The target is a globin domain-containing protein from Rhodobacterales.

Target sequence: MTPDEIKALQMNFARIYPVKHSVAKSFYDKLFELAPGVRALFPDDMREQREKLADTLAFIVKNLDQPDKMELAVSSMARRHAGYGALPSHLPVVGEALIFALEDQSAGQMTPLEHDAWLKAYGRISDMMVDQLPKEG

Starting nanobody, numbered sequentially along the chain: QVQLAETGGGLVQPGGARTLSCAASESISSILFIGWYRQAPGKPRELVAEINFLGGTRYGDSLKGRFTISRDNAANTVNLQMNNLAPEDTALYYCNAFVIREDDAGDYWGQGTQVTVSS

Predicted complex (target, then binder):
Amino acid sequence: MTPDEIKALQMNFARIYPVKHSVAKSFYDKLFELAPGVRALFPDDMREQREKLADTLAFIVKNLDQPDKMELAVSSMARRHAGYGALPSHLPVVGEALIFALEDQSAGQMTPLEHDAWLKAYGRISDMMVDQLPKEG
Amino acid sequence: QVQLAETGGGLVQPGGARTLSCAASESISSILFIGWYRQAPGKPRELVAEINFLGGTRYGDSLKGRFTISRDNAANTVNLQMNNLAPEDTALYYCNAFVIREDDAGDYWGQGTQVTVSS
């Protein structure tokens, strides 16, 4: 990612930071709409899950310019998700739900540069995660 | 930043039982994944048991039904009940915590506690 793309993403996240828990709610609502079959991987009460997603987003955004630190954390997280049933085929729909939630909570103020920067950031996270997930068939 | 302290190791007879305890310097309800790994001499470290912040658990493949992980929120500990111990369970047992927060992310490890099952 370029410095301008990182800055654009960080500026968008600064605007949505006060509502990051609403972003997390929008994400899970959309994820379960797009892929009802993954709902069984999650608890009935989603409050703690939403809080951890919000913390994870903040960490990712803050560390976009520190790829070694990011890779260590993401790889460790991905290895554990494999143990709880995550598959590479889940990652595209997760990305779609994430971009939707960010747009949903940006009050129409997400620029094309910001949107593309989020797509690139998720693409890099997704690539790191695929390396740790089971190969599908 | 997260400090972990293991207790409960020692010498055990074959077929015996033992409970290991891991105390954390922070609330265990705020830790994404916390659990136990073990390493026998000359072997790689391996997962024994893990519990996530939502109460879900996973276990190492060779440990089916003999080991149980649980958390005690009041004591702020994660406990490993080990039953029907055999000499192959002899290892250094490590508590591990994985955390992601806005300013802090990564794996944290305790110093380990030795469990030795007499042959």

All structures here are computed rather than measured, and each change's effect is judged by comparing predicted interfaces.

## Design 1: F33Y/I100L

We begin with the starting nanobody as the working design, the one each variant must beat. Its F33, in CDR1, rests against the target's R80 and Y84, while I100, in CDR3, touches target T56 and F59.

The F33Y/I100L variant is predicted to bind on par with the working design, so neither change is kept. Y33 has the same partners as before, and L100 also reaches target M77. Both swaps roughly preserve size and character, which may be why little shifts.

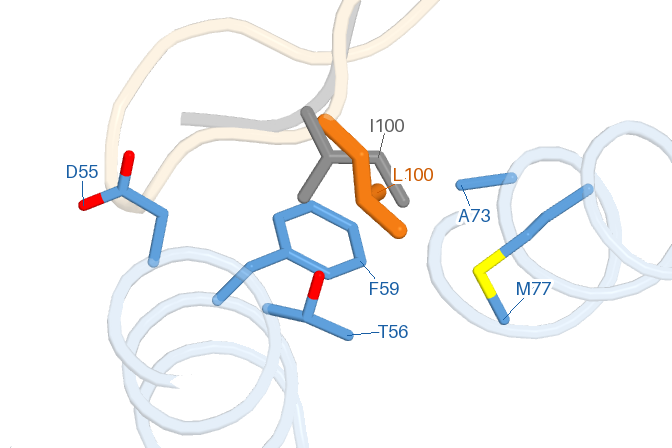
I100L beside target T56, F59 and M77, with the old side chain gray, the new one orange and target residues blue. Only one of the repeated predictions is pictured each time, with dashes for its possible hydrogen bonds; the text follows the consensus of the predictions, so the two can differ.

## Design 2: S29N

The binder's S29, in CDR1, only grazes target K52.

The prediction marks S29N as probably neutral, and serine stays. N29 brushes target E48 and K52 without engaging either firmly, so this seems to be a tolerant position at the rim.

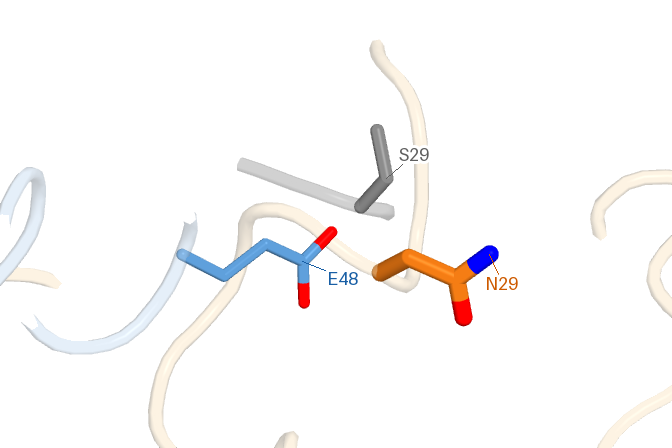
S29N beside target E48.

## Design 3: R58D/F98L

In the binder's CDR2, R58 lies against target R80, G83 and Y84, putting two positive charges close together. F98, in CDR3, covers target S76, M77 and R80.

This pair is one to drop, with weaker predicted binding. The model cannot place the variant reliably, so there are no new contacts to read. Aspartate might seem a natural partner for target R80, but both replacements offer less surface for packing, and either could be responsible.

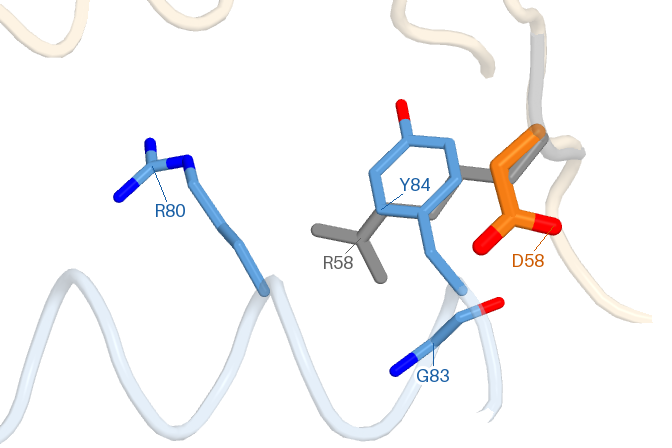
R58D, with the variant laid onto the earlier design's pose, near target R80, G83 and Y84.

## Design 4: F53I/R58D

R58D now comes with a change at binder F53, a CDR2 residue whose ring leans on target E48, Q49 and K52.

Set against the working design, F53I/R58D is a weaker binder in the model and is discarded. Again the binding geometry is uncertain. Suspicion falls on R58D, common to both weaker variants, though neither isolates it.

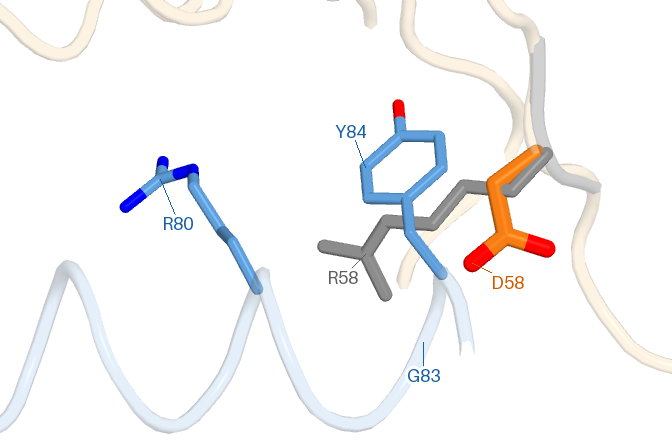
R58D near target R80, G83 and Y84, with the variant superimposed on the earlier pose.

## Design 5: G56R

The binder's G56, in CDR2, has no side chain and makes only glancing contact with target Y84.

The G56R variant is expected to bind more strongly and becomes the working design. R56 lies along target Y84 and hydrogen-bonds to its backbone. Arginine's long stem and hydrogen-donating tip probably make use of a surface that glycine leaves open.

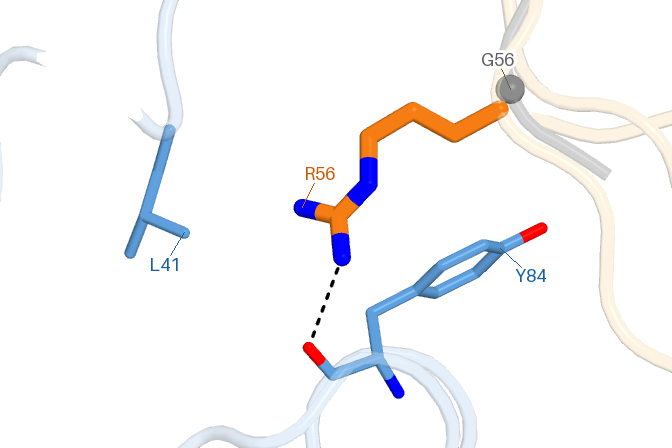
G56R beside target L41 and Y84.

## Design 6: R58Y

This change affects only binder R58, the arginine resting on target G83 and Y84 next to the like-charged R80.

The model rates R58Y as probably a far worse binder, so arginine remains. No dependable complex emerges. Removing an apparent charge repulsion evidently is not enough, perhaps because a rigid ring cannot follow the surface as a flexible arginine does.

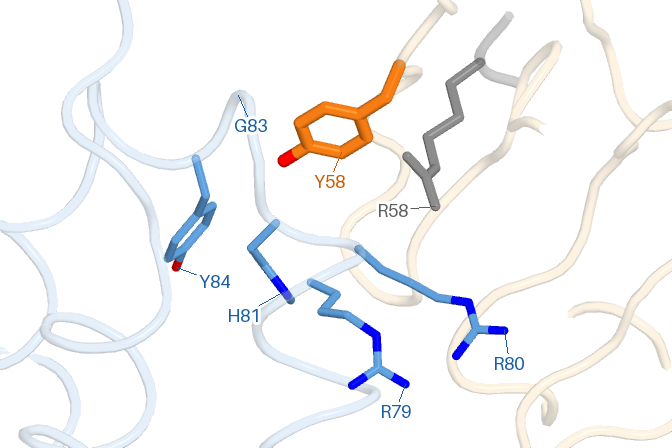
R58Y among target R79, R80, H81, G83 and Y84.

## Design 7: L54P/V99N

The binder's L54, in CDR2, touches target P43, which sits in a loop. V99, in CDR3, has no consistent partner on the target.

L54P/V99N is a keeper, predicted to bind better, and both changes enter the working design. P54 still meets target P43, and N99 adds a hydrogen bond to target K52. Elsewhere, binder F33 reaches target H81, binder E50 shifts its packing from target R80 to Y84, and binder R58 moves away from R80. Binder E102 also approaches the like-charged target D55.

The new hydrogen bond could explain the gain, as could a CDR2 stiffened by proline. The two cannot be separated here.

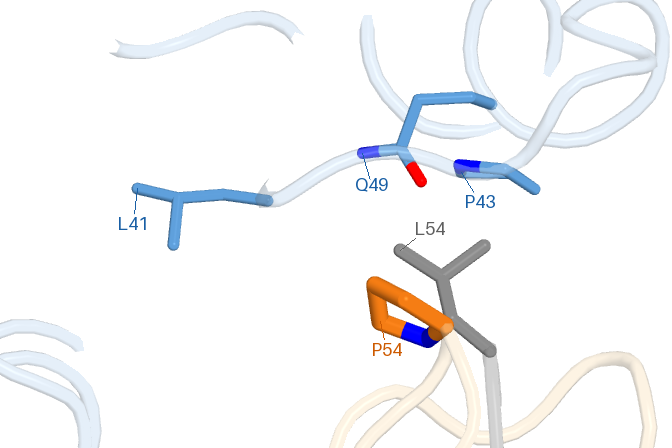
L54P beside target L41, P43 and Q49.

## Design 8: F53N

The binder's F53 holds a hydrophobic ring against target E48, Q49 and K52, all polar or charged.

Compared with the working design, F53N is a stronger binder by prediction and takes its place. N53 hydrogen-bonds to target Q49, with both side-chain and backbone bonding. Binder S29 now meets target E48, binder P54 moves from target P43 to F42, and binder E50 gains a backbone hydrogen bond with target Y84. Binder D107 loses its bond to target S76.

A small amide probably suits this polar patch because it can pair with groups that a ring merely covers.

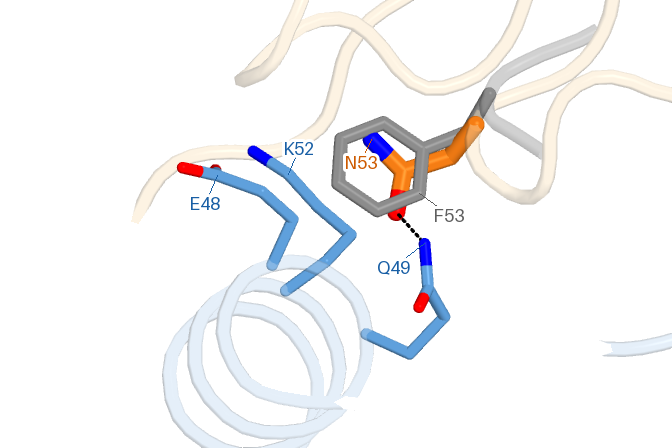
F53N beside target E48, Q49 and K52.

## Design 9: T57E/I100D

In CDR2, binder T57 skims target Y84. Binder I100 sits against target T56 and F59 and makes a backbone hydrogen bond with target K52.

The T57E/I100D variant is expected to bind far more weakly, and neither change survives. Its position on the target is unresolved. Placing a carboxylate against the nonpolar ring of F59 is a plausible cause, although T57E may contribute.

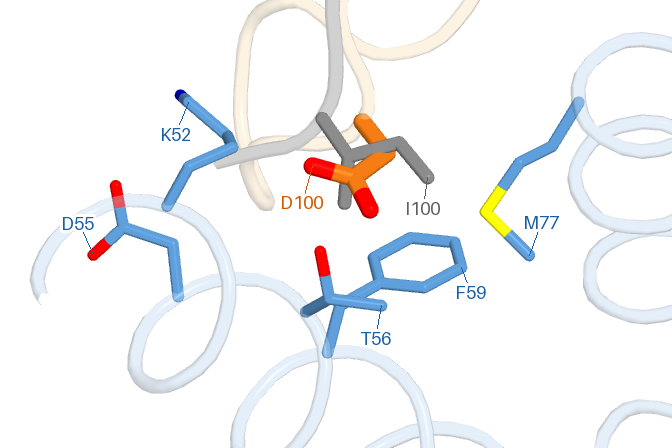
I100D, overlaid on the earlier design's pose, near target K52, D55, T56, F59 and M77.

## Design 10: F98W

The ring of binder F98 lies across target A73, S76, M77 and R80, all helical residues.

F98W is probably a far worse binder, according to the model, and is set aside. The prediction settles on no trustworthy arrangement. Tryptophan keeps the aromatic character, so its bulk or shape may be wrong for a site that fits phenylalanine closely.

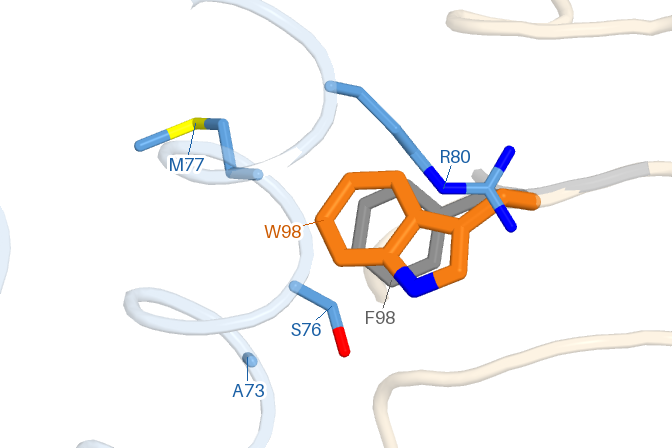
F98W on the earlier design's pose, beside target A73, S76, M77 and R80.

## Design 11: S29N/R101T

The binder's S29 now rests against target E48, while R101, in CDR3, has only slight contact with target D55 and F59.

This pair earns its place with better predicted binding, and both changes carry forward. N29 still meets target E48, and T101 remains as loosely engaged as the arginine, so the contacts do not explain the gain. S29N alone was neutral earlier, which hints at R101T, but the surroundings of position 29 have since changed.

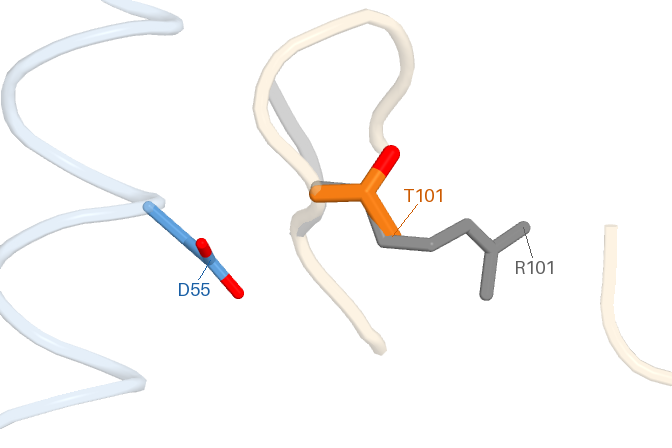
R101T beside target D55.

## Design 12: R58L/I100Y

Binder R58 lies on target G83 and Y84 and is once more near R80. Binder I100 contacts target T56 and F59, with its backbone bond to target K52.

Next to the working design, R58L/I100Y is a far weaker binder in the prediction and is dropped. Yet L58 still touches G83 and Y84, without the charge repulsion, and Y100 retains the old contacts while reaching target A73 and M77. These contacts do not account for the loss. Tyrosine may crowd the site, or position 58 may need arginine itself.

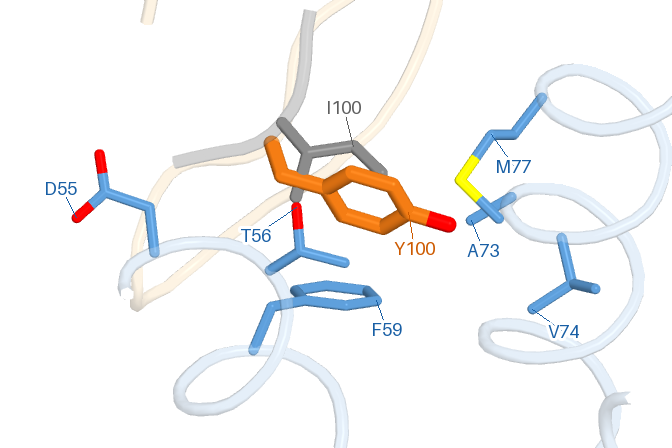
I100Y among target T56, F59, A73 and M77.

## Design 13: P54E

The binder's P54 nestles against target F42 and Q49.

The P54E variant is predicted to show much weaker binding, so proline stays. The model finds no convincing way to dock it. Leucine and proline, both accommodated here, are nonpolar, which suggests that a charge beside target F42 is costly. Losing proline's rigidity may also matter.

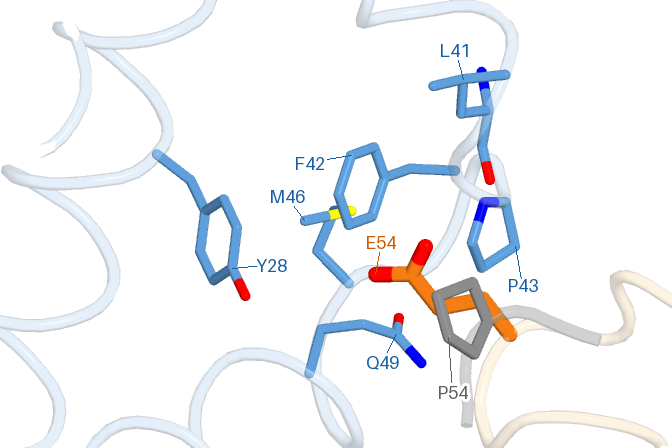
P54E, superimposed on the earlier pose, near target L41, F42, P43 and Q49.

## Design 14: F98Q

Binder F98, which covers target S76, M77 and R80, is exchanged for a flexible polar residue.

The computed verdict on F98Q is that it probably binds far worse, and it is not kept. Its placement is too uncertain to interpret. Taken with the tryptophan result, this suggests that the site needs both the size and the flat nonpolar face of phenylalanine.

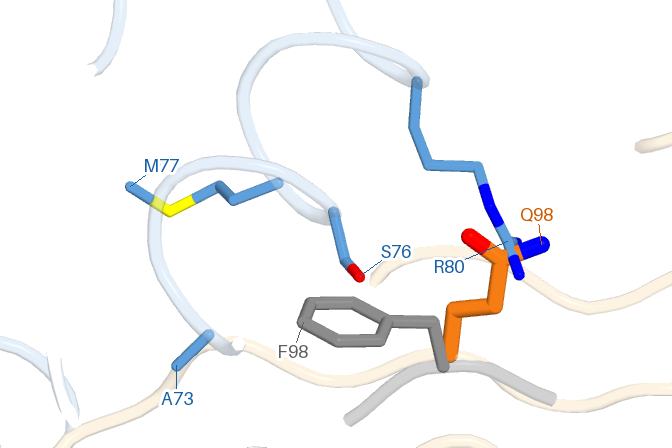
F98Q laid onto the earlier pose, beside target A73, S76, M77 and R80.

## Design 15: I100L/E102D

Binder I100 touches target K52, T56 and F59. Further along CDR3, E102 hydrogen-bonds to target Y17, rests against Y17 and A58, and forms salt bridges with K20 and K62, despite the nearby acidic D55.

I100L/E102D is a pair to drop, as predicted binding is far worse. L100 retains the old contacts and adds target D55, and binder D107 regains its bond to target S76. D102, however, only brushes its neighbours, losing the hydrogen bond and salt bridges. Aspartate is one carbon shorter than glutamate and probably cannot reach. I100L was tolerated alongside F33Y, making E102D the likelier cause, though it is not tested alone.

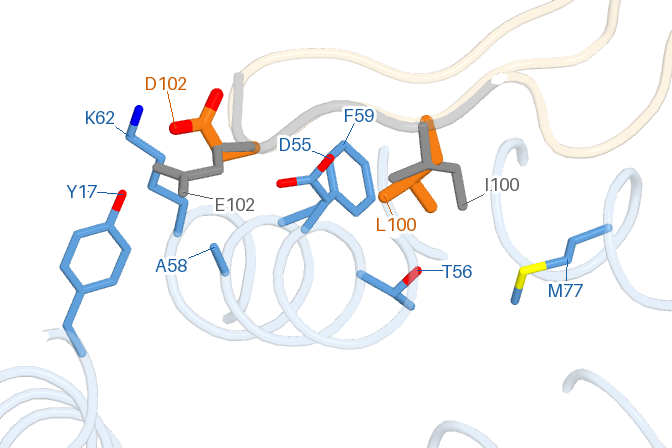
I100L/E102D among target Y17, D55, T56, A58, F59, K62 and M77.

## What the target wants

The best design overall is design 11, carrying S29N/F53N/L54P/G56R/V99N/R101T. It is predicted to bind far better than the start, with a confidently modelled interface.

Final sequence: QVQLAETGGGLVQPGGARTLSCAASESINSILFIGWYRQAPGKPRELVAEINNPGRTRYGDSLKGRFTISRDNAANTVNLQMNNLAPEDTALYYCNAFNITEDDAGDYWGQGTQVTVSS

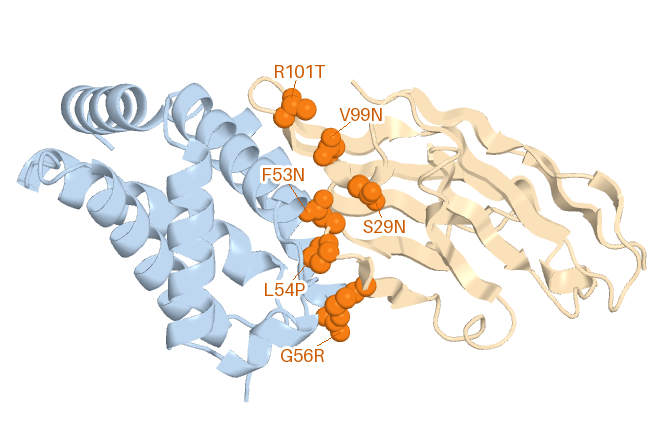
The final complex, with the target pale blue, the binder pale orange and the side chains that differ from the start as orange spheres.

Around target R80 and Y84, the predictions favor arginines at binder positions 56 and 58, and phenylalanine at 98 over the neighbouring S76 and M77. Binder F33, E50, N52, N96 and D107 complete this patch in the model, though their individual importance is not established.

Near target Q49 and K52, the favored designs have small hydrogen-bonding amides at binder positions 53 and 99, with proline at 54 against target F42. Target F59 appears to suit a medium aliphatic residue at binder position 100. Target Y17, K20 and K62 seem to call for glutamate's full reach at 102.

The predictions argue against replacing binder R58 or F98, putting an acid at 54 and, less certainly, putting an acid or large ring at 100 or shortening E102. Neither extra contacts nor the removal of a like-charge pair guarantees better predicted binding to this target.